# Changing a nanobody against a DUF4468 protein

The target is a DUF4468 domain-containing protein from Roseivirga pacifica, possibly just one domain of it.

Target sequence: MAQDFPQSQWYEGSVTLDDGKTKNGVIKYDLDANSIQIAINSKIETYHASQFYTFSIIMQEDKLKRDFYVLPFKNSAGYERPTIFELIAEGTKSLLAREYIATTTSSAGSYSGYSRYGYRYPYYNPSPMGNTTRRYLAFRLFLADDQGNVVALNSKKSDVIEELGNHQKELKRFVKHEKLKVDRVADMAKLVQYFNTLENL

Starting nanobody: QVQLQESGGGLVQAGGSLRLSCAASGSIFSIYDVGWYRQAPGKQRELVAVIDSVGSDYADSVKGRFTISRDNAKNTVYLQMDSLRPEDTAVYYCNADTPGHRGGEYWGQGTQVTVSS

Co-folded model of the target and the binder:
Amino acid sequence: MAQDFPQSQWYEGSVTLDDGKTKNGVIKYDLDANSIQIAINSKIETYHASQFYTFSIIMQEDKLKRDFYVLPFKNSAGYERPTIFELIAEGTKSLLAREYIATTTSSAGSYSGYSRYGYRYPYYNPSPMGNTTRRYLAFRLFLADDQGNVVALNSKKSDVIEELGNHQKELKRFVKHEKLKVDRVADMAKLVQYFNTLENL
Amino acid sequence: QVQLQESGGGLVQAGGSLRLSCAASGSIFSIYDVGWYRQAPGKQRELVAVIDSVGSDYADSVKGRFTISRDNAKNTVYLQMDSLRPEDTAVYYCNADTPGHRGGEYWGQGTQVTVSS
């Protein structure tokens, strides 16, 4: 089978249900449906985000543990629903992500960019006219405060730094010195981890 | 400057369908929550549907009949309205807003939907 995106595969993992019970099995997650399936002894169970607190999976390729949490997400119209987020960096502010499959068109047929969660799963799909459309794994990023309030992040450095709140001068210097790019998950993880270190001083 | 332009309104018989479009002139449209609101004459404006960074929500009166969707490549949000009823008659407005007051709030000029029995 060709390499597929993580949401099309099953991984060893565990889920902690809203009653506190933990189940171990093989998990397939679906962020668009806001749900998971878990296979236990040949029986598949399906849980929506309203039915569990957290789940974890172990990526087969590099044994990376990926942790996902359900948090309420409130939009500007006042609706709130339990939503699955991947935890990228934990602290006073936590960096969260939701992956999605993006597309691009390129005559070179490839893309660049790396992060610790940025496995690029290029899905080569050549067009009849020689242009290449590629599918790749991308992430929308969010910040959670210590009370579980979640806000979406945009791709502007100044807006990201402003959303963190404190330590504006230190954060600006760190971004410049480390040449961080706010569209890279690994760089955002470094920025948020640095912020959390400053909060503990 | 960001502008929202609605289109797709019109007259339709009960049980019919319409698709509304909300096109944005700005490049920041994809970071906004986008909503459809409606206002019948003499009534308060009410929320119909909203799409955000993680999903969509609907007013109870339209659940199962209306679908909101987004095409980020076209900077456009759609409202597919099926099984229309006379009580759906209103001016429909597109709204774009950000949680936490990061950007401005923007409204379109509205498009009339009239559902005849």

The starting site includes target strand residues Phe73, Asn75, Tyr79, Arg81 and Arg98, and a loop carrying Ser76 and Ala77. The nanobody meets it with its three binding loops, CDR1 to CDR3, and part of its framework. Numbering is sequential along each chain.

All structures and binding effects here are computed, not measured. Each variant is built from and compared with the reference, the best design so far.

## 1. V54I + R102Y

Binder Val54, in CDR2, rests against target Phe73, Thr83, Phe85, Arg98 and Phe142. Arg102, in CDR3, has no lasting contact. For this variant, the prediction is a large loss in affinity.

No reliable bound structure emerges. Isoleucine may crowd the site valine fills, but the two changes cannot be separated.

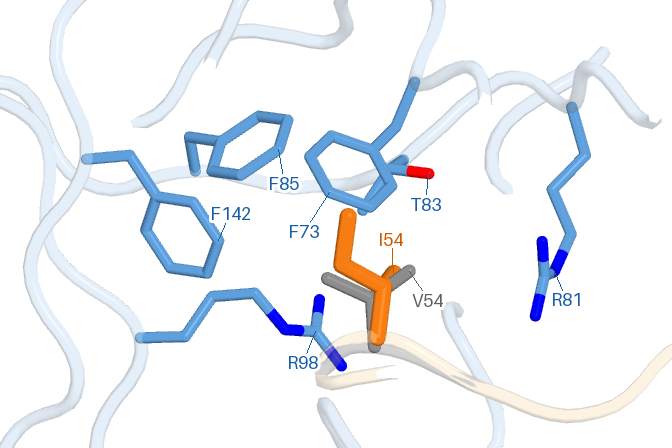
Overlay of V54I near target Phe73, Thr83 and Phe142, with the old side chain gray, the new one orange and target residues blue. In every panel, a dashed line is a polar contact in that particular model; the text follows the consensus of the predictions, so the two can differ.

## 2. D57F + Y58M

In CDR2, Asp57 hydrogen-bonds to target Asn75, touches Tyr79 and forms a salt bridge with Arg81. The backbone of binder Tyr58 bonds to target Tyr79. The variant is expected to bind much worse.

Its placement is uncertain. Phenylalanine cannot replace the acid's polar bonds, a likely cost, whereas methionine could in principle keep a backbone bond.

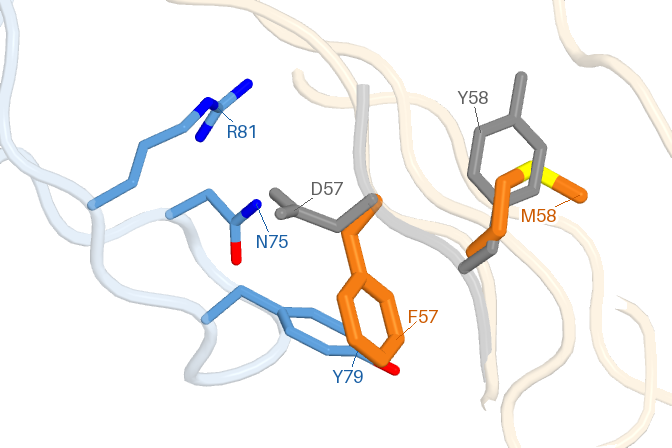
Overlay of D57F + Y58M near target Asn75, Tyr79 and Arg81.

## 3. D57E + T98S + R102Y

Binder Asp57 pairs with target Arg81. In CDR3, Thr98 grazes target Ser76 and Arg102 is unengaged. Relative to the reference, the variant is predicted to bind far more weakly.

It finds no convincing orientation. Glutamate keeps the charge and serine the hydroxyl, so lost bonding groups offer no obvious explanation.

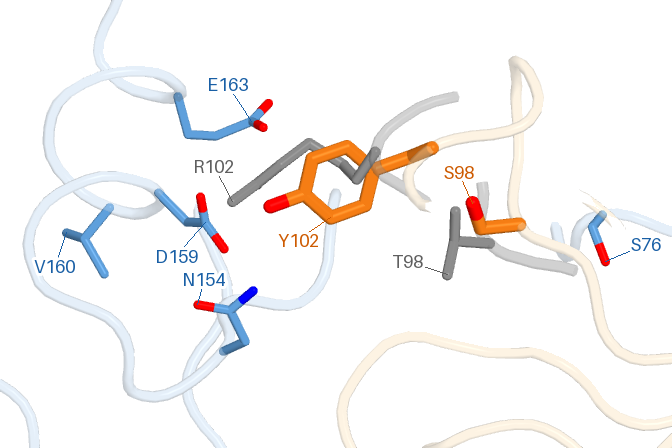
Overlay of R102Y + T98S near target Ser76, Asn154 and Asp159.

## 4. S56L + R102Y

Ser56, in CDR2, only brushes target Arg81, and binder Arg102 holds nothing. The computed result is a steep drop in affinity.

The complex is poorly defined. Leucine adds nonpolar bulk beside a charged group, though R102Y could equally be responsible.

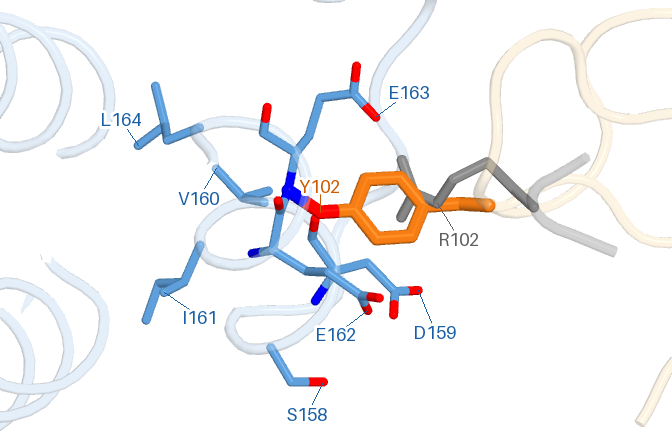
R102Y near target Asp159, Glu162 and Glu163.

## 5. D33V + R102F

Asp33, in CDR1, touches target Asn75 and hydrogen-bonds to both the backbone and side chain of Ser76. Binder Arg102 has no regular partner. The variant is predicted to bind the target far less well.

No dependable arrangement appears. Valine's side chain cannot accept hydrogen bonds, which plausibly loosens the hold on the target loop.

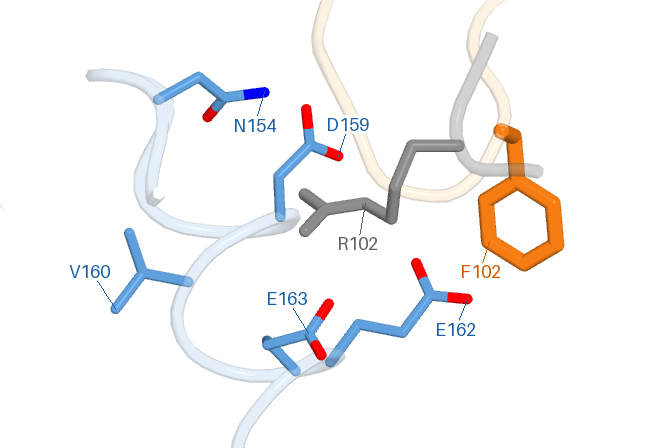
Overlay of R102F near target Asn154, Asp159 and Glu163.

## 6. S56E + A59L

These CDR2 residues lie at the margin, Ser56 skimming target Arg81 and Ala59 skimming target Tyr79. Against the reference, predicted binding is much weaker.

Glutamate beside arginine and leucine beside tyrosine look complementary, yet the nanobody is not placed reliably. The contacts do not explain why.

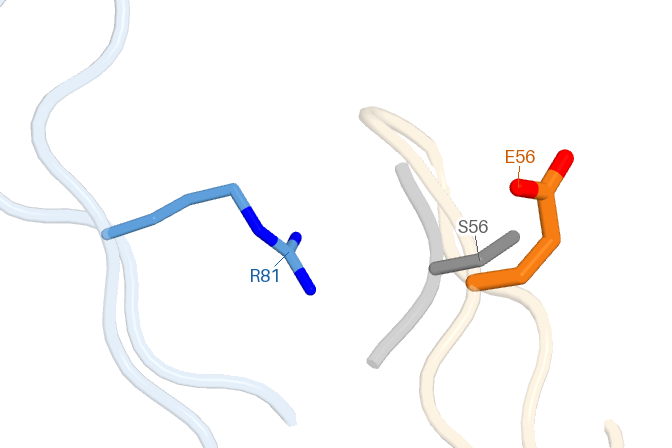
S56E near target Arg81.

## 7. S56T + D57K + Y58Q

Binder Ser56 and Asp57 lie by target Arg81, the latter in a salt bridge, while binder Tyr58 bonds through its backbone to target Tyr79. The variant shows a large computed loss in affinity.

Its binding mode is unresolved. Lysine puts a positive charge beside Arg81, so repulsion is a reasonable suspect among the three changes.

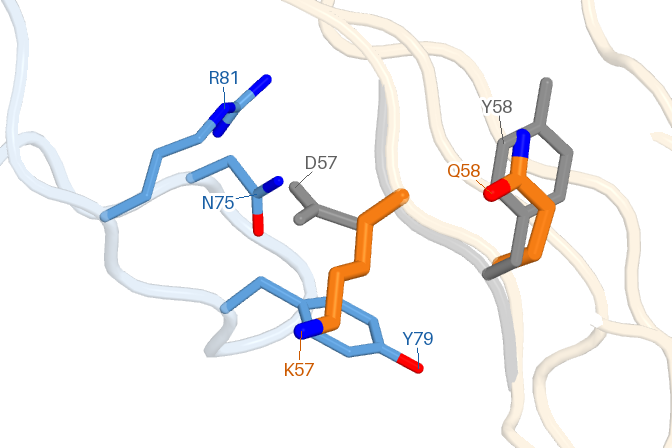
Overlay of D57K + Y58Q near target Asn75, Tyr79 and Arg81.

## 8. S56P + Y58V + D97K

Binder Ser56 just reaches target Arg81, and the Tyr58 backbone bonds to target Tyr79. Asp97, in CDR3, lies against target Ser76. The variant is expected to bind much worse.

No trustworthy complex results. Proline may distort CDR2, and lysine adds length and reverses a charge beside the target loop. Either could matter.

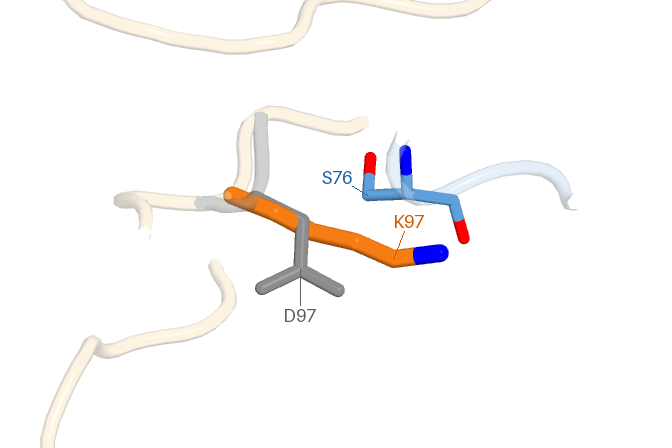
Overlay of D97K near target Ser76.

## 9. S53D + V54I + D57E

In CDR2, Ser53 touches target Phe142, Val54 sits in the patch around target Phe73, and Asp57 pairs with target Arg81. Relative to the reference, this variant is predicted to bind better, and it becomes the new reference.

The nanobody shifts. Asp53 forms salt bridges with target Arg98 and Arg140, Ile54 now meets target Asn34 and Arg81, and Glu57 keeps the Arg81 bridge. Binder Pro99 gains target Phe73, while binder Ile31 leaves target Asn154.

V54I and D57E each appeared in earlier losses, so the added acid, neatly matched to two arginines, is the likeliest driver. It is not tested alone.

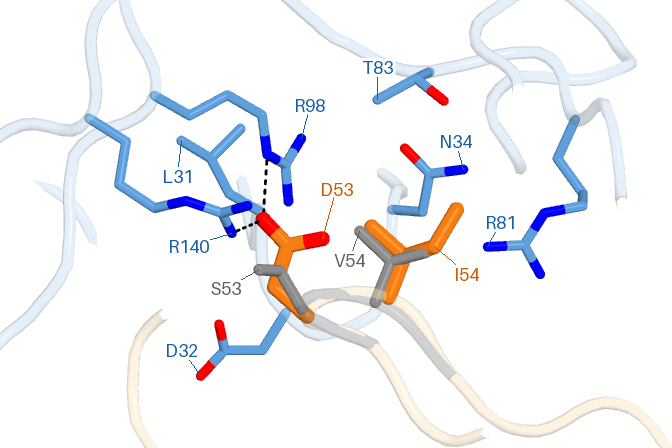
Overlay of V54I + S53D near target Asn34, Arg81, Arg98 and Arg140.

## 10. S56A + T98S + R102Y

Binder Ser56 and Arg102 make no consistent contact, and Thr98 only grazes target Ser76. The prediction is a sharp fall in affinity.

The chains have no well-defined fit. Since none of these residues holds an important bond, lost contacts do not account for it.

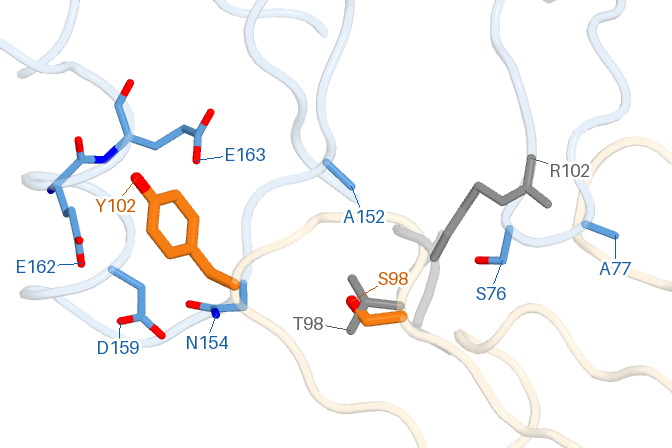
Overlay of R102Y + T98S near target Ser76, Asn154 and Glu163.

## 11. S56A + R102Y

This variant keeps binder Thr98 and changes only Ser56 and Arg102, both free of lasting contacts. Its modelled binding is much weaker than that of the reference.

Again the placement is unreliable, so the preceding loss does not require T98S.

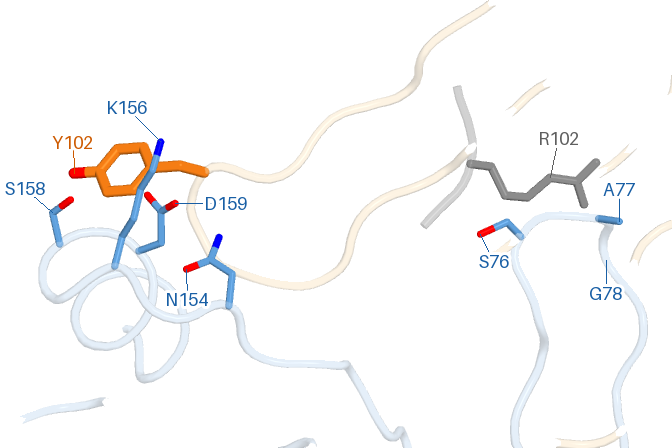
Overlay of R102Y near target Ser76, Asn154 and Asp159.

## 12. D97A + R102Y

In CDR3, Asp97 rests against target Ser76 and Arg102 remains unengaged. Predicted binding is stronger than that of the reference, which this variant replaces.

Ala97 only brushes Ser76. Tyr102 lies along target helix residues Asp159, Glu162 and Glu163, hydrogen-bonding to Glu162 and, through its backbone, to Asn154. Binder His101 bonds to target Glu163, and Pro99 gains target Asn75 and Ser76.

Tyrosine offers this acidic helix a broad ring and a hydrogen-bond donor. Yet every earlier variant containing R102Y fared badly, suggesting that removing Asp97 lets CDR3 settle where the ring is useful.

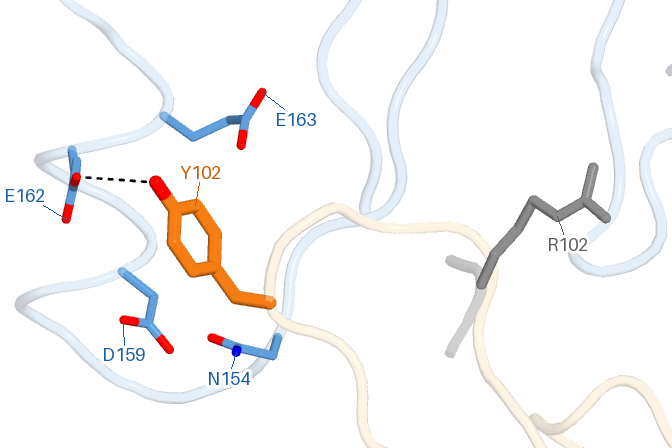
Overlay of R102Y near target Asn154, Asp159, Glu162 and Glu163.

## 13. I54L + G55V

Binder Ile54 contacts target Asn34 and Arg81, while its CDR2 neighbor Gly55 has no steady partner. The computed effect is a large loss in affinity.

No credible complex forms. Glycine allows backbone angles that valine resists, so the loop may be strained, although leucine's different branching could also contribute.

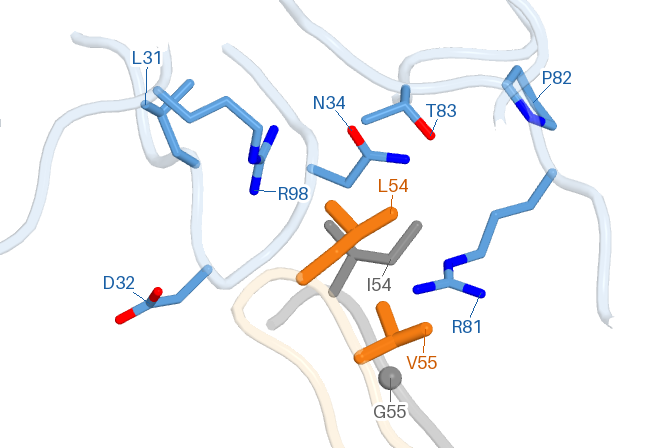
I54L + G55V near target Asp32, Asn34 and Arg81.

## 14. S27Q + P99V + H101Y

Ser27, in CDR1, makes no regular contact. In CDR3, Pro99 lies against target Phe73, Asn75 and Ser76, and His101 bonds to target Glu163. The variant is expected to bind worse.

Gln27 bonds to target Thr103 and Val99 keeps proline's partners, but Tyr101 touches target Asp159 instead of bonding to Glu163. Target Arg140 gains a bond from binder Thr98 while losing the Asp53 salt bridge and a Ser30 backbone bond. Binder Tyr102 also releases target Asn154. The new contacts apparently fail to repay these losses.

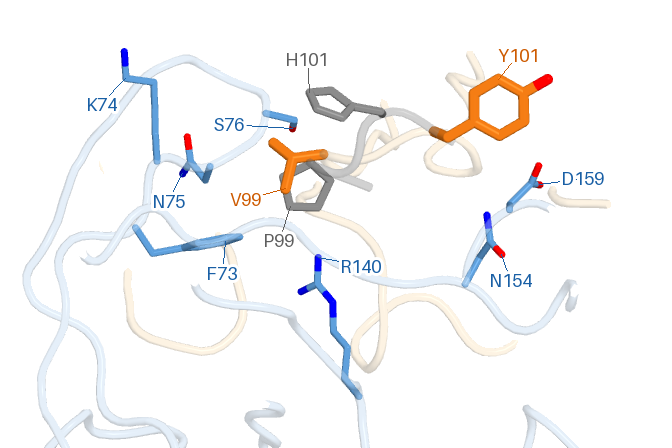
P99V + H101Y near target Phe73, Asn75, Ser76 and Asp159.

## 15. E57W + H101N

Binder Glu57 touches target Tyr79 and pairs with Arg81, while binder His101 bonds to target Glu163. Relative to the reference, the variant is predicted to bind far worse.

Its position is uncertain. Tryptophan cannot make the salt bridge, and the shorter asparagine may not reach Glu163. As with phenylalanine and lysine, losing the acid at 57 accompanies a large drop.

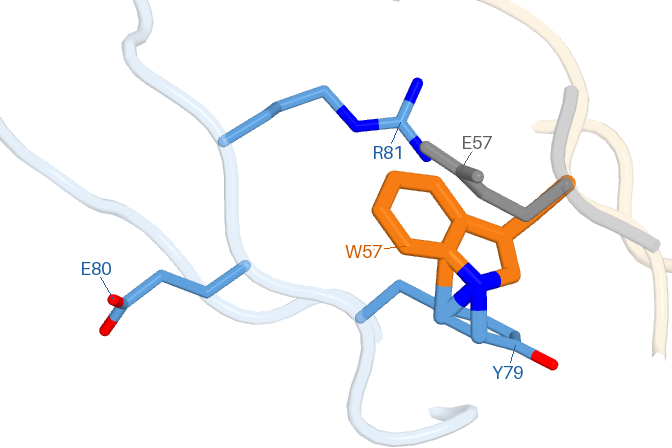
E57W near target Tyr79, Glu80 and Arg81.

## 16. S56A + T98S

Binder Ser56 has no stable contact, and Thr98 skims target Ser76. The prediction is a gain in affinity, and this variant becomes the reference.

Neither new side chain adds a contact. Elsewhere, the backbones of binder Phe29 and Ala97 bond to target Arg140 and Ser76, respectively. Binder His101 settles against target Glu163, although Tyr102 loses its bond to target Glu162. The smaller side chains may let the loops adjust.

This sequence differs from variant 10 only by D97A, which isolates alanine's predicted benefit in this background.

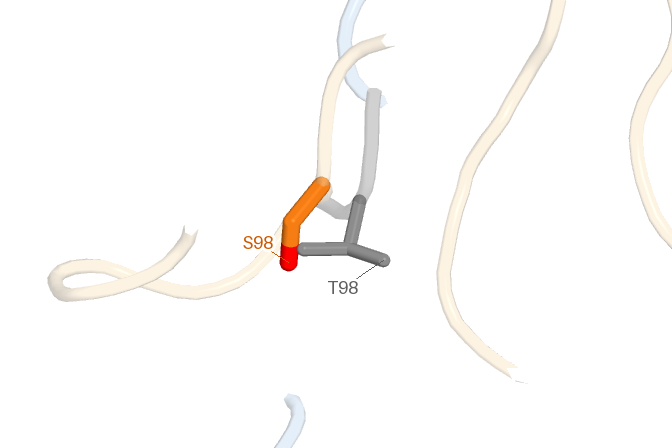
T98S, with no target residue close enough to be drawn.

## 17. I31Y + D52E

Ile31, in CDR1, grazes target Arg140. Asp52, in CDR2, hydrogen-bonds to target Asn75 and pairs with Arg81. The variant is predicted to bind much worse.

Tyr31 reaches target Asn154 and Ser155. Glu52 keeps the salt bridge but no longer bonds to Asn75. Binder Phe29 and Ser30 lose their backbone bonds to target Arg140, and framework Leu47 leaves target Ala77. New bonds form, from binder Ser30 to target Tyr100 and from binder Asp33 to Arg140, but the larger side chains seem to displace a better arrangement.

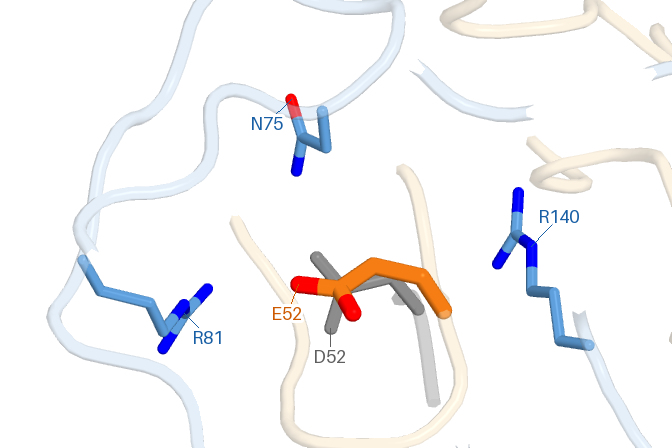
D52E near target Asn75, Arg81 and Arg140.

## 18. D33P + Y102E

Binder Asp33 hydrogen-bonds to target Ser76, and Tyr102 lies against target Asp159, Glu162 and Glu163. Compared with the reference, predicted binding is far weaker.

No reliable complex remains. Proline cannot reproduce aspartate's bonds, and glutamate would face three like charges, so both changes are plausible causes.

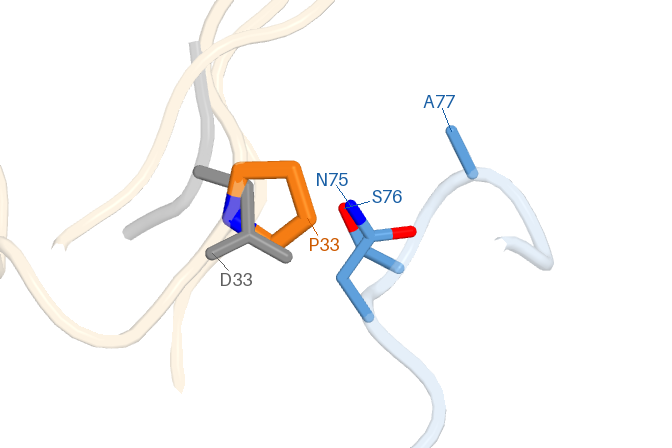
Overlay of D33P near target Asn75, Ser76 and Ala77.

## What the target favors

The best design is variant 16, carrying S53D + V54I + S56A + D57E + D97A + T98S + R102Y. Its modelled interface is well defined, and it is predicted to bind far better than the start.

Final nanobody: QVQLQESGGGLVQAGGSLRLSCAASGSIFSIYDVGWYRQAPGKQRELVAVIDDIGAEYADSVKGRFTISRDNAKNTVYLQMDSLRPEDTAVYYCNAASPGHYGGEYWGQGTQVTVSS

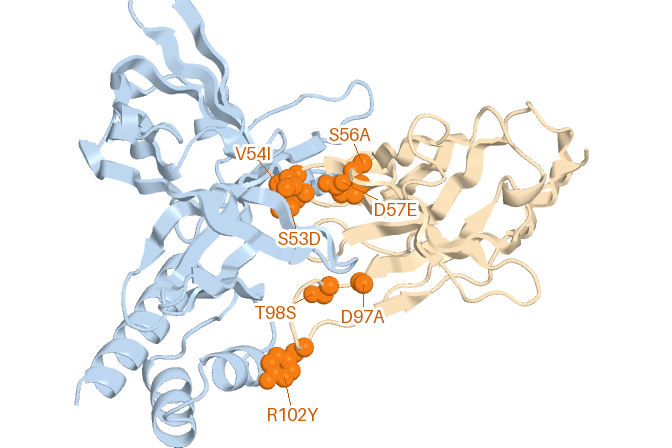
The final complex, with the target pale blue, the binder pale orange and side chains that differ from the start as orange spheres.

The predictions favor acids in CDR2: Asp52 and Glu57 for target Arg81, and Asp53 for target Arg98 and Arg140, with binder Ile54 between target Asn34 and Arg81. They favor Asp33 bonding to target Ser76, and framework Leu47 and CDR2 Val50 covering target Ala77 and Tyr79. Backbone bonds complete this hold, from binder Phe29 and Ser30 to target Arg140 and from binder Tyr58 to target Tyr79.

In CDR3, they favor a small, neutral Ala97, Pro99 against target Phe73 and Asn75, and the polar rings of His101 and Tyr102 along the acidic helix. Small residues suit binder positions 55, 56 and 98.

They disfavor variants that remove the acid at binder position 33 or 57, enlarge 31 and 52 together, place an acid at 102, or introduce Tyr102 while keeping Asp97. Because the changes come in groups, these preferences apply most safely in combination.